# Mutating a nanobody against a cyanobacterial protein

The target is a putative restriction endonuclease domain-containing protein from Cyanobacteriota.

Target sequence: MSVTVPIQAIELTPGSQIIIPNLSWQEFEQILIDLGEKSSSRITYYRGTLEIMSPLALHERPHRIIADIVKVILDIQGRDWEDFGSTTLKRPEIAGIEPDTCFYIQNADKVKGCTNLDLKQYPPPDLAIEADVTSKTTLDAYEAMGVPEVWIYRSKQLKIYLLSNQGYVEIANSPIFPGLPLTELIPQLVQKAIDEGTSRMLRDLRNQFPQL

Starting nanobody, numbered sequentially along the chain: QVQLQESGGGTVQPGGSLKLSCSAAPELYRRLAEIGWFRQAPGQEREFVAGIEVRDGRTYYADSVKGRFTISRDNAMNAVYLQMNSVKAEDTAVYYCAAALVPFSSHRESKYIYWGQGTQVTVSS

All structures and binding outcomes here come from computation, not measurement.

## Variant 1

Q: In the binder's CDR3 loop, Leu101 rests against target Glu184 and Leu185, and Phe104 against target Gln188 and Lys192. What happens on mutating both leucine 101 and phenylalanine 104 to histidine?

A: Predicted affinity is lower than for the starting design, which remains the reference. The variant cannot be placed reliably on the target, so its contacts are unknown. Losing two hydrophobic side chains is a plausible cause, but neither can be singled out.

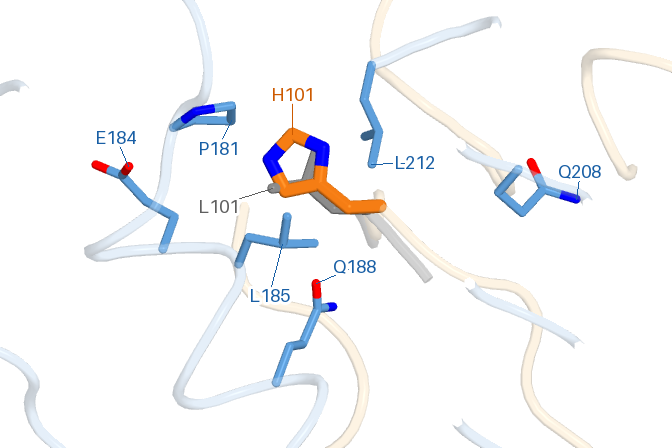
Leucine 101 to histidine near target Glu184 and Leu185, with the old side chain gray, the new one orange and target residues blue. Each close-up shows one of several predicted models, with close polar atoms joined by dashes; the text goes by what most predictions agree on, which may be fewer bonds.

## Variant 2

Q: The binder's Arg55, in CDR2, hydrogen-bonds to the backbone of target Asn207. What does arginine 55 to histidine do?

A: Predicted affinity is higher, and this becomes the reference. His55 gives up the hydrogen bond and lies against target Gln211. A compact ring may suit this spot better than a long, flexible chain.

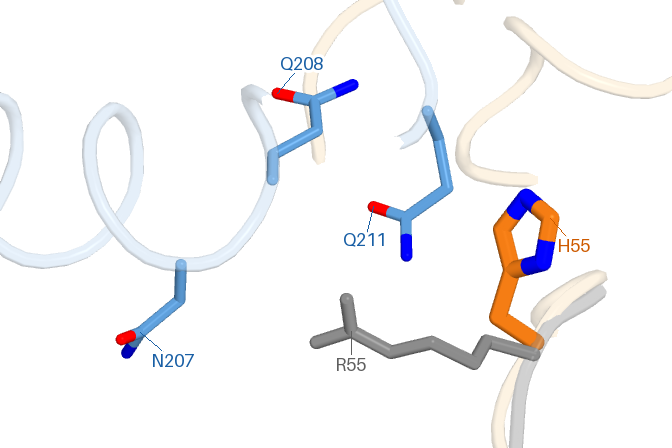
Arginine 55 to histidine, with target Asn207, Gln208 and Gln211.

## Variant 3

Q: In CDR3, the binder's Pro103 hydrogen-bonds to target Lys192 through its backbone. How does proline 103 to threonine fare?

A: It gives higher predicted affinity and is carried forward. Thr103 keeps the backbone bond and adds another to Lys192 through its hydroxyl, which probably explains the gain. Backbone bonds from binder Leu101 and Lys111 to target Gln188, seen in the starting design, also reappear.

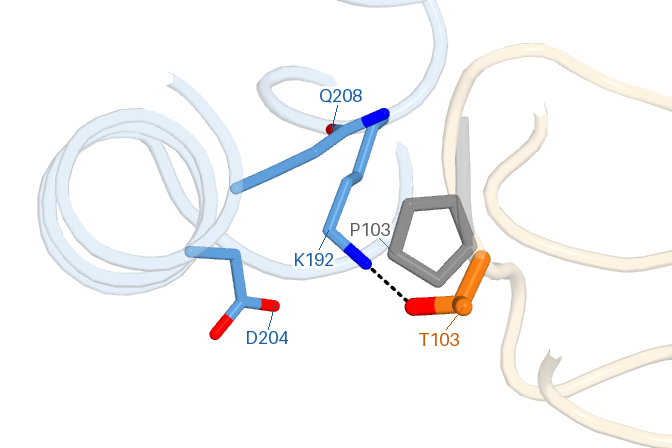
Proline 103 to threonine, with target Lys192, Asp204 and Gln208.

## Variant 4

Q: Lys111 in the binder's CDR3 forms a salt bridge with target Asp195 and a backbone hydrogen bond with target Gln188. What follows from lysine 111 to tyrosine?

A: The variant becomes the reference, with higher predicted affinity. Tyr111 retains the backbone bond, hydrogen-bonds to Asp195 and leans on target Gln191. The ring's added surface, with a hydroxyl to satisfy the acid, seems to outweigh the lost charge.

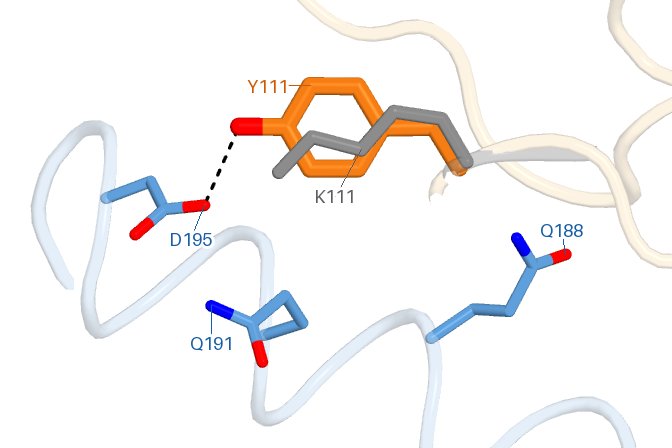
Lysine 111 to tyrosine, with target Gln188, Gln191 and Asp195.

## Variant 5

Q: The binder's Val102, in CDR3, nestles among target Gln188, Leu189 and Lys192. What about valine 102 to isoleucine?

A: Predicted affinity is essentially unchanged, so valine stays. Ile102 keeps those contacts and also reaches target Gln208, but binder Arg30 and Arg31 lose hydrogen bonds to the target backbone. The changes may cancel, or the site may simply accept either branched hydrophobic residue.

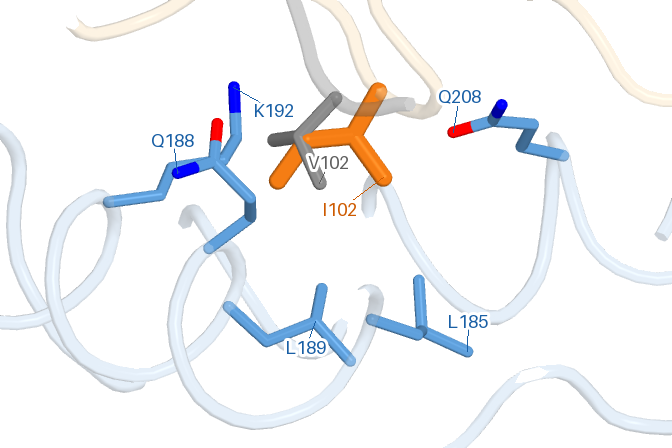
Valine 102 to isoleucine, with target Gln188, Leu189, Lys192 and Gln208.

## Variant 6

Q: Arg108 in the binder's CDR3 only grazes target Asp195. What is the effect of arginine 108 to tyrosine?

A: Predicted affinity stays about level, and the reference stands. Tyr108 finds no lasting contact with the target. Neither side chain engages much, so there is probably little to gain or lose from the swap.

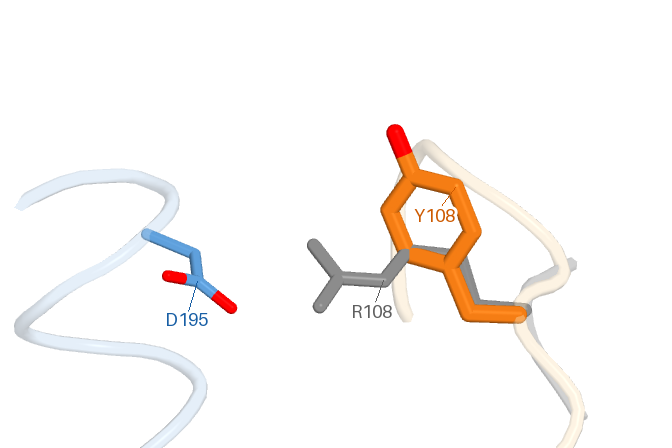
Arginine 108 to tyrosine, with target Asp195.

## Variant 7

Q: At the end of CDR3, binder Tyr114 lies against target Glu184 and hydrogen-bonds to it. How does tyrosine 114 to proline turn out?

A: Predicted affinity is far lower, and the mutation is dropped. Pro114 has no stable hold on the target. Binder Tyr111 gains packing against target Asp195, but binder Thr103 loses its side-chain bond to target Lys192, and binder Arg30 its bonds to the backbone of target Gln211 and Leu212. Beyond removing the aromatic ring, proline's constrained backbone may distort the loop.

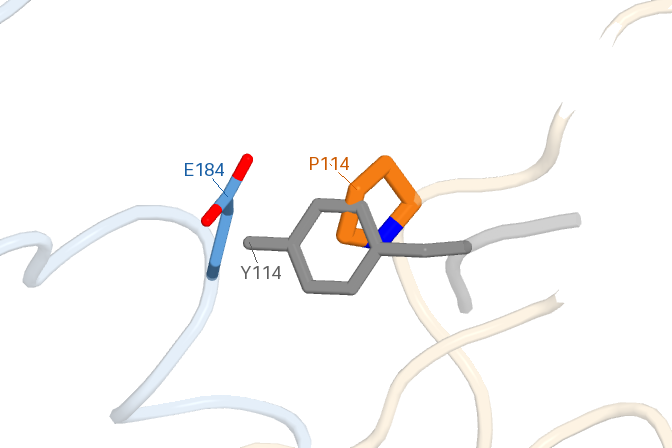
Tyrosine 114 to proline, with target Glu184.

## Variant 8

Q: The binder's Ala33, in CDR1, makes only faint contact with target Gln208. What comes of alanine 33 to threonine?

A: There is little change in predicted affinity, so alanine remains. Thr33 sits more fully against Gln208, while binder Leu101 loses its backbone bond to target Gln188. One effect may offset the other.

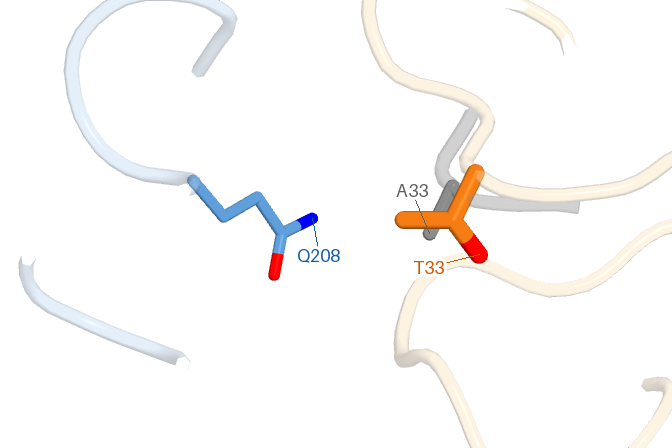
Alanine 33 to threonine, with target Gln208.

## Variant 9

Q: Besides touching target Glu184 and Leu185, binder Leu101 hydrogen-bonds through its backbone to target Gln188 and Gln208. What does leucine 101 to lysine do?

A: It yields much lower predicted affinity, and the reference holds. Lys101 forms a salt bridge with Glu184 but loses Leu185 and the Gln208 bond. Binder Arg30 also loses its hydrogen bonds, and binder Tyr114 its packing. A new charge pair apparently cannot repay the loss of a hydrophobic contact.

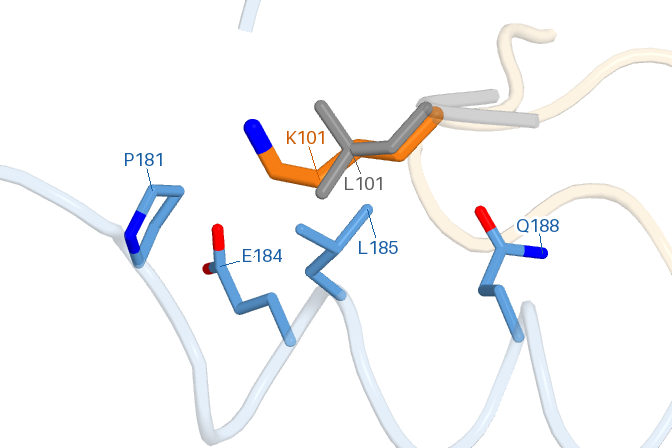
Leucine 101 to lysine, with target Pro181, Glu184, Leu185 and Gln188.

## Variant 10

Q: How does leucine 101 to glutamine, which puts a neutral polar group where the binder touches target Glu184 and Leu185, compare with the reference?

A: Predicted affinity is far lower here too, so leucine stays. Gln101 hydrogen-bonds to Glu184 and keeps its backbone bonds, but the Leu185 contact disappears, as do binder Arg30's bonds. This suggests that the trouble extends beyond charge to polar side chains more generally.

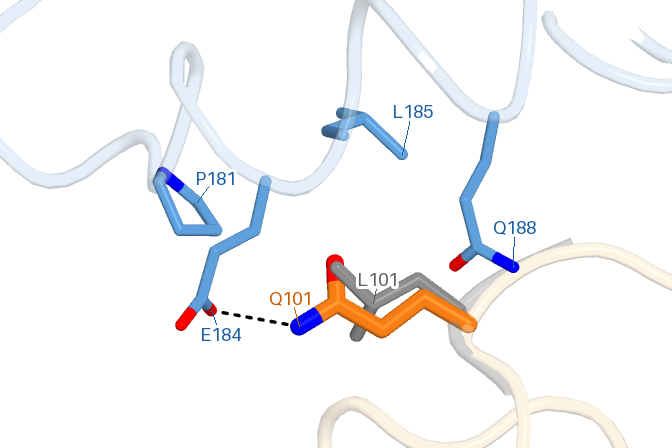
Leucine 101 to glutamine, with target Pro181, Glu184, Leu185 and Gln188.

## Variant 11

Q: Back in CDR1, where binder Ala33 brushes target Gln208, what happens with alanine 33 to asparagine?

A: The result is lower predicted affinity, and the variant is set aside. Asn33 presses against Gln208, but binder Arg30 and Arg31 lose their bonds to the target backbone. Since threonine is tolerated, asparagine's shape may unsettle CDR1. Variant 5 loses the same bonds without penalty, however, so the contacts do not fully explain this.

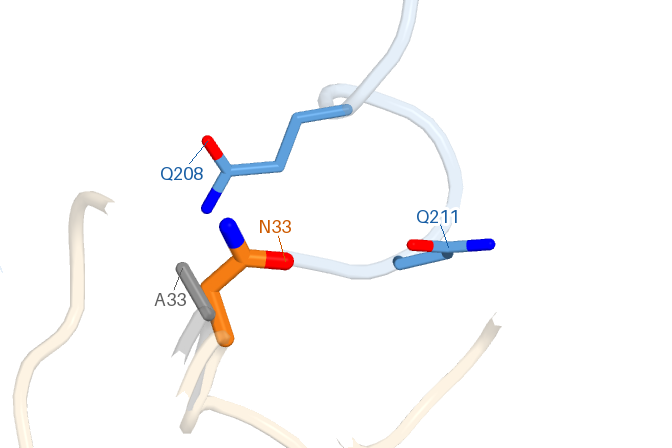
Alanine 33 to asparagine, with target Gln208 and Gln211.

## Variant 12

Q: What if the binder's side chain against target Glu184 and Leu185 becomes aromatic, through leucine 101 to phenylalanine?

A: Predicted affinity is lower, though the drop is smaller than with lysine or glutamine, and leucine is retained. Phe101 touches target Pro181 and Glu184 but not Leu185. Binder Tyr114 loses its hold on Glu184, and binder Phe104 its contact with target Gln188. The ring is hydrophobic but probably too bulky to sit where leucine does.

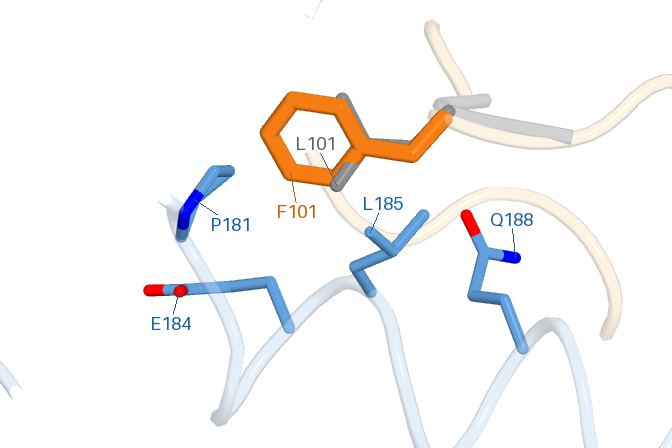
Leucine 101 to phenylalanine, with target Pro181, Glu184, Leu185 and Gln188.

## Variant 13

Q: The binder's Arg31, in CDR1, touches target Pro181 and hydrogen-bonds to the backbone of target Gly179. Binder Phe104 lies across target Gln188, Gln191 and Lys192. What do arginine 31 to valine and phenylalanine 104 to asparagine do together?

A: The pair gives lower predicted affinity and is not kept. Val31 holds only Pro181, while Asn104 merely skims target Glu196. Elsewhere, binder Ala33 and Leu101 gain packing, while binder Arg30 and Leu101 lose hydrogen bonds. Removing the ring from the target's helix is a plausible cost, but the two mutations are not tested separately.

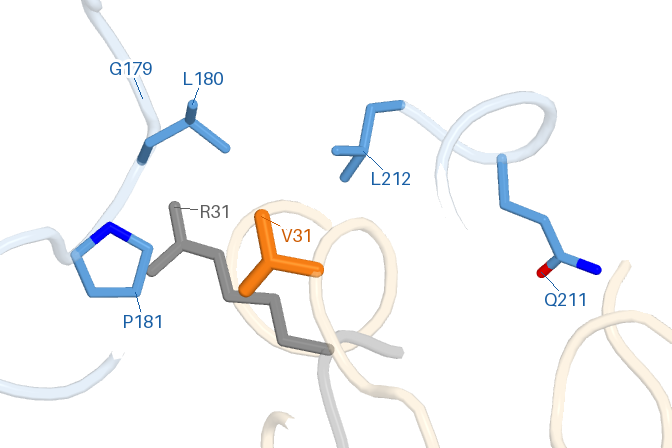
Arginine 31 to valine, with target Gly179, Leu180 and Pro181.

## Variant 14

Q: Binder Arg31 meets the target loop at Gly179 and Pro181, while binder Ala100, in CDR3, hardly reaches target Gln188. What about arginine 31 to phenylalanine with alanine 100 to serine?

A: Predicted affinity is higher, making this the reference. Phe31 settles against target Leu180 and Pro181, and Ser100 remains marginal. The gain comes despite losing the Gly179 bond, binder Arg30's bonds and binder Tyr111's packing against target Gln191. A ring covering a hydrophobic patch is the likelier explanation, though a contribution from serine cannot be excluded.

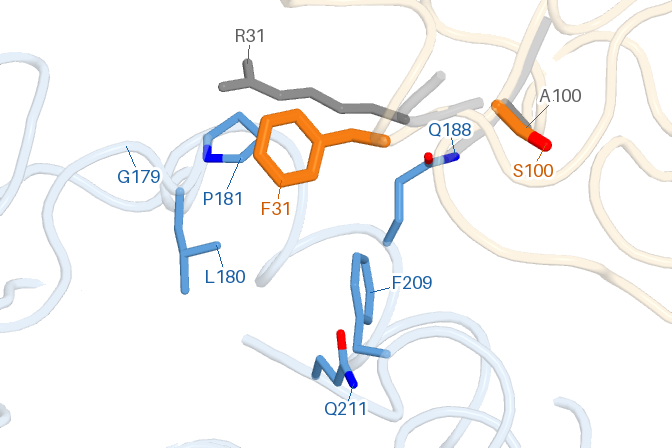
Arginine 31 to phenylalanine and alanine 100 to serine, with target Leu180, Pro181 and Gln188.

## Variant 15

Q: In CDR3, binder Leu101 contacts target Glu184 and Leu185, and binder Ser105 hydrogen-bonds to target Glu196 through backbone and side chain. How does leucine 101 to valine fare alongside serine 105 to glycine?

A: Predicted affinity comes out lower, leaving the reference in place. Val101 keeps leucine's contacts and adds packing against target Gln188, while Gly105 retains only the backbone bond. The missing hydroxyl, a floppier loop or a looser fit from the shorter valine could each be responsible.

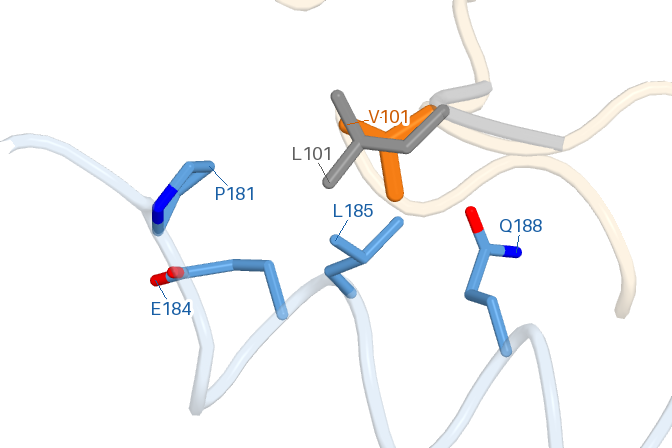
Leucine 101 to valine, with target Pro181, Glu184, Leu185 and Gln188.

## The resulting design

Variant 14 is the best overall, with far higher predicted affinity than the start and a confidently modelled interface. It carries arginine 31 to phenylalanine, arginine 55 to histidine, alanine 100 to serine, proline 103 to threonine and lysine 111 to tyrosine.

Final sequence: QVQLQESGGGTVQPGGSLKLSCSAAPELYRFLAEIGWFRQAPGQEREFVAGIEVHDGRTYYADSVKGRFTISRDNAMNAVYLQMNSVKAEDTAVYYCAASLVTFSSHRESYYIYWGQGTQVTVSS

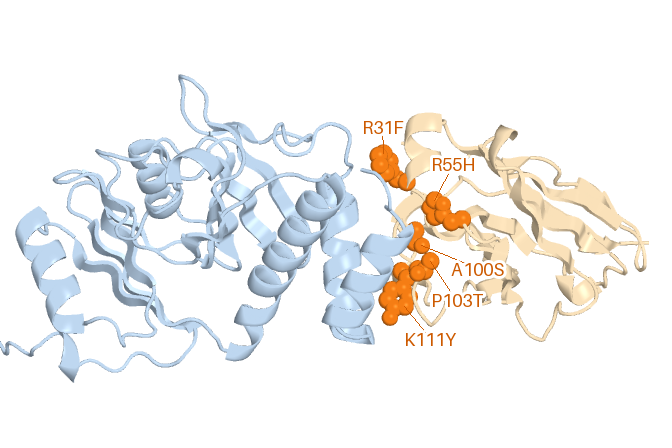
The final complex, with the target pale blue, the binder pale orange and side chains that differ from the start as orange spheres.

## What this target wants

The predictions favor a CDR3 that lays hydrophobic side chains along the target helix from Glu184 to Glu196. Binder Leu101, Val102, Phe104 and Ile113 supply that packing. Leucine is the best residue tried at 101, while 102 accepts valine or isoleucine. Around them, hydroxyl-bearing residues suit the helix's charges: binder Thr103, Ser105 and Tyr111 hydrogen-bond to target Lys192, Glu196 and Asp195, respectively.

Outside CDR3, the models favor histidine at binder position 55 and, at least alongside Ser100, phenylalanine at 31 against target Leu180 and Pro181.

They disfavor polar, charged or aromatic residues at binder position 101, even when these add a hydrogen bond or salt bridge, as well as proline at 114 and asparagine at 33. Replacing binder Phe104 or Ser105 also looks risky, although that evidence comes only from paired mutations.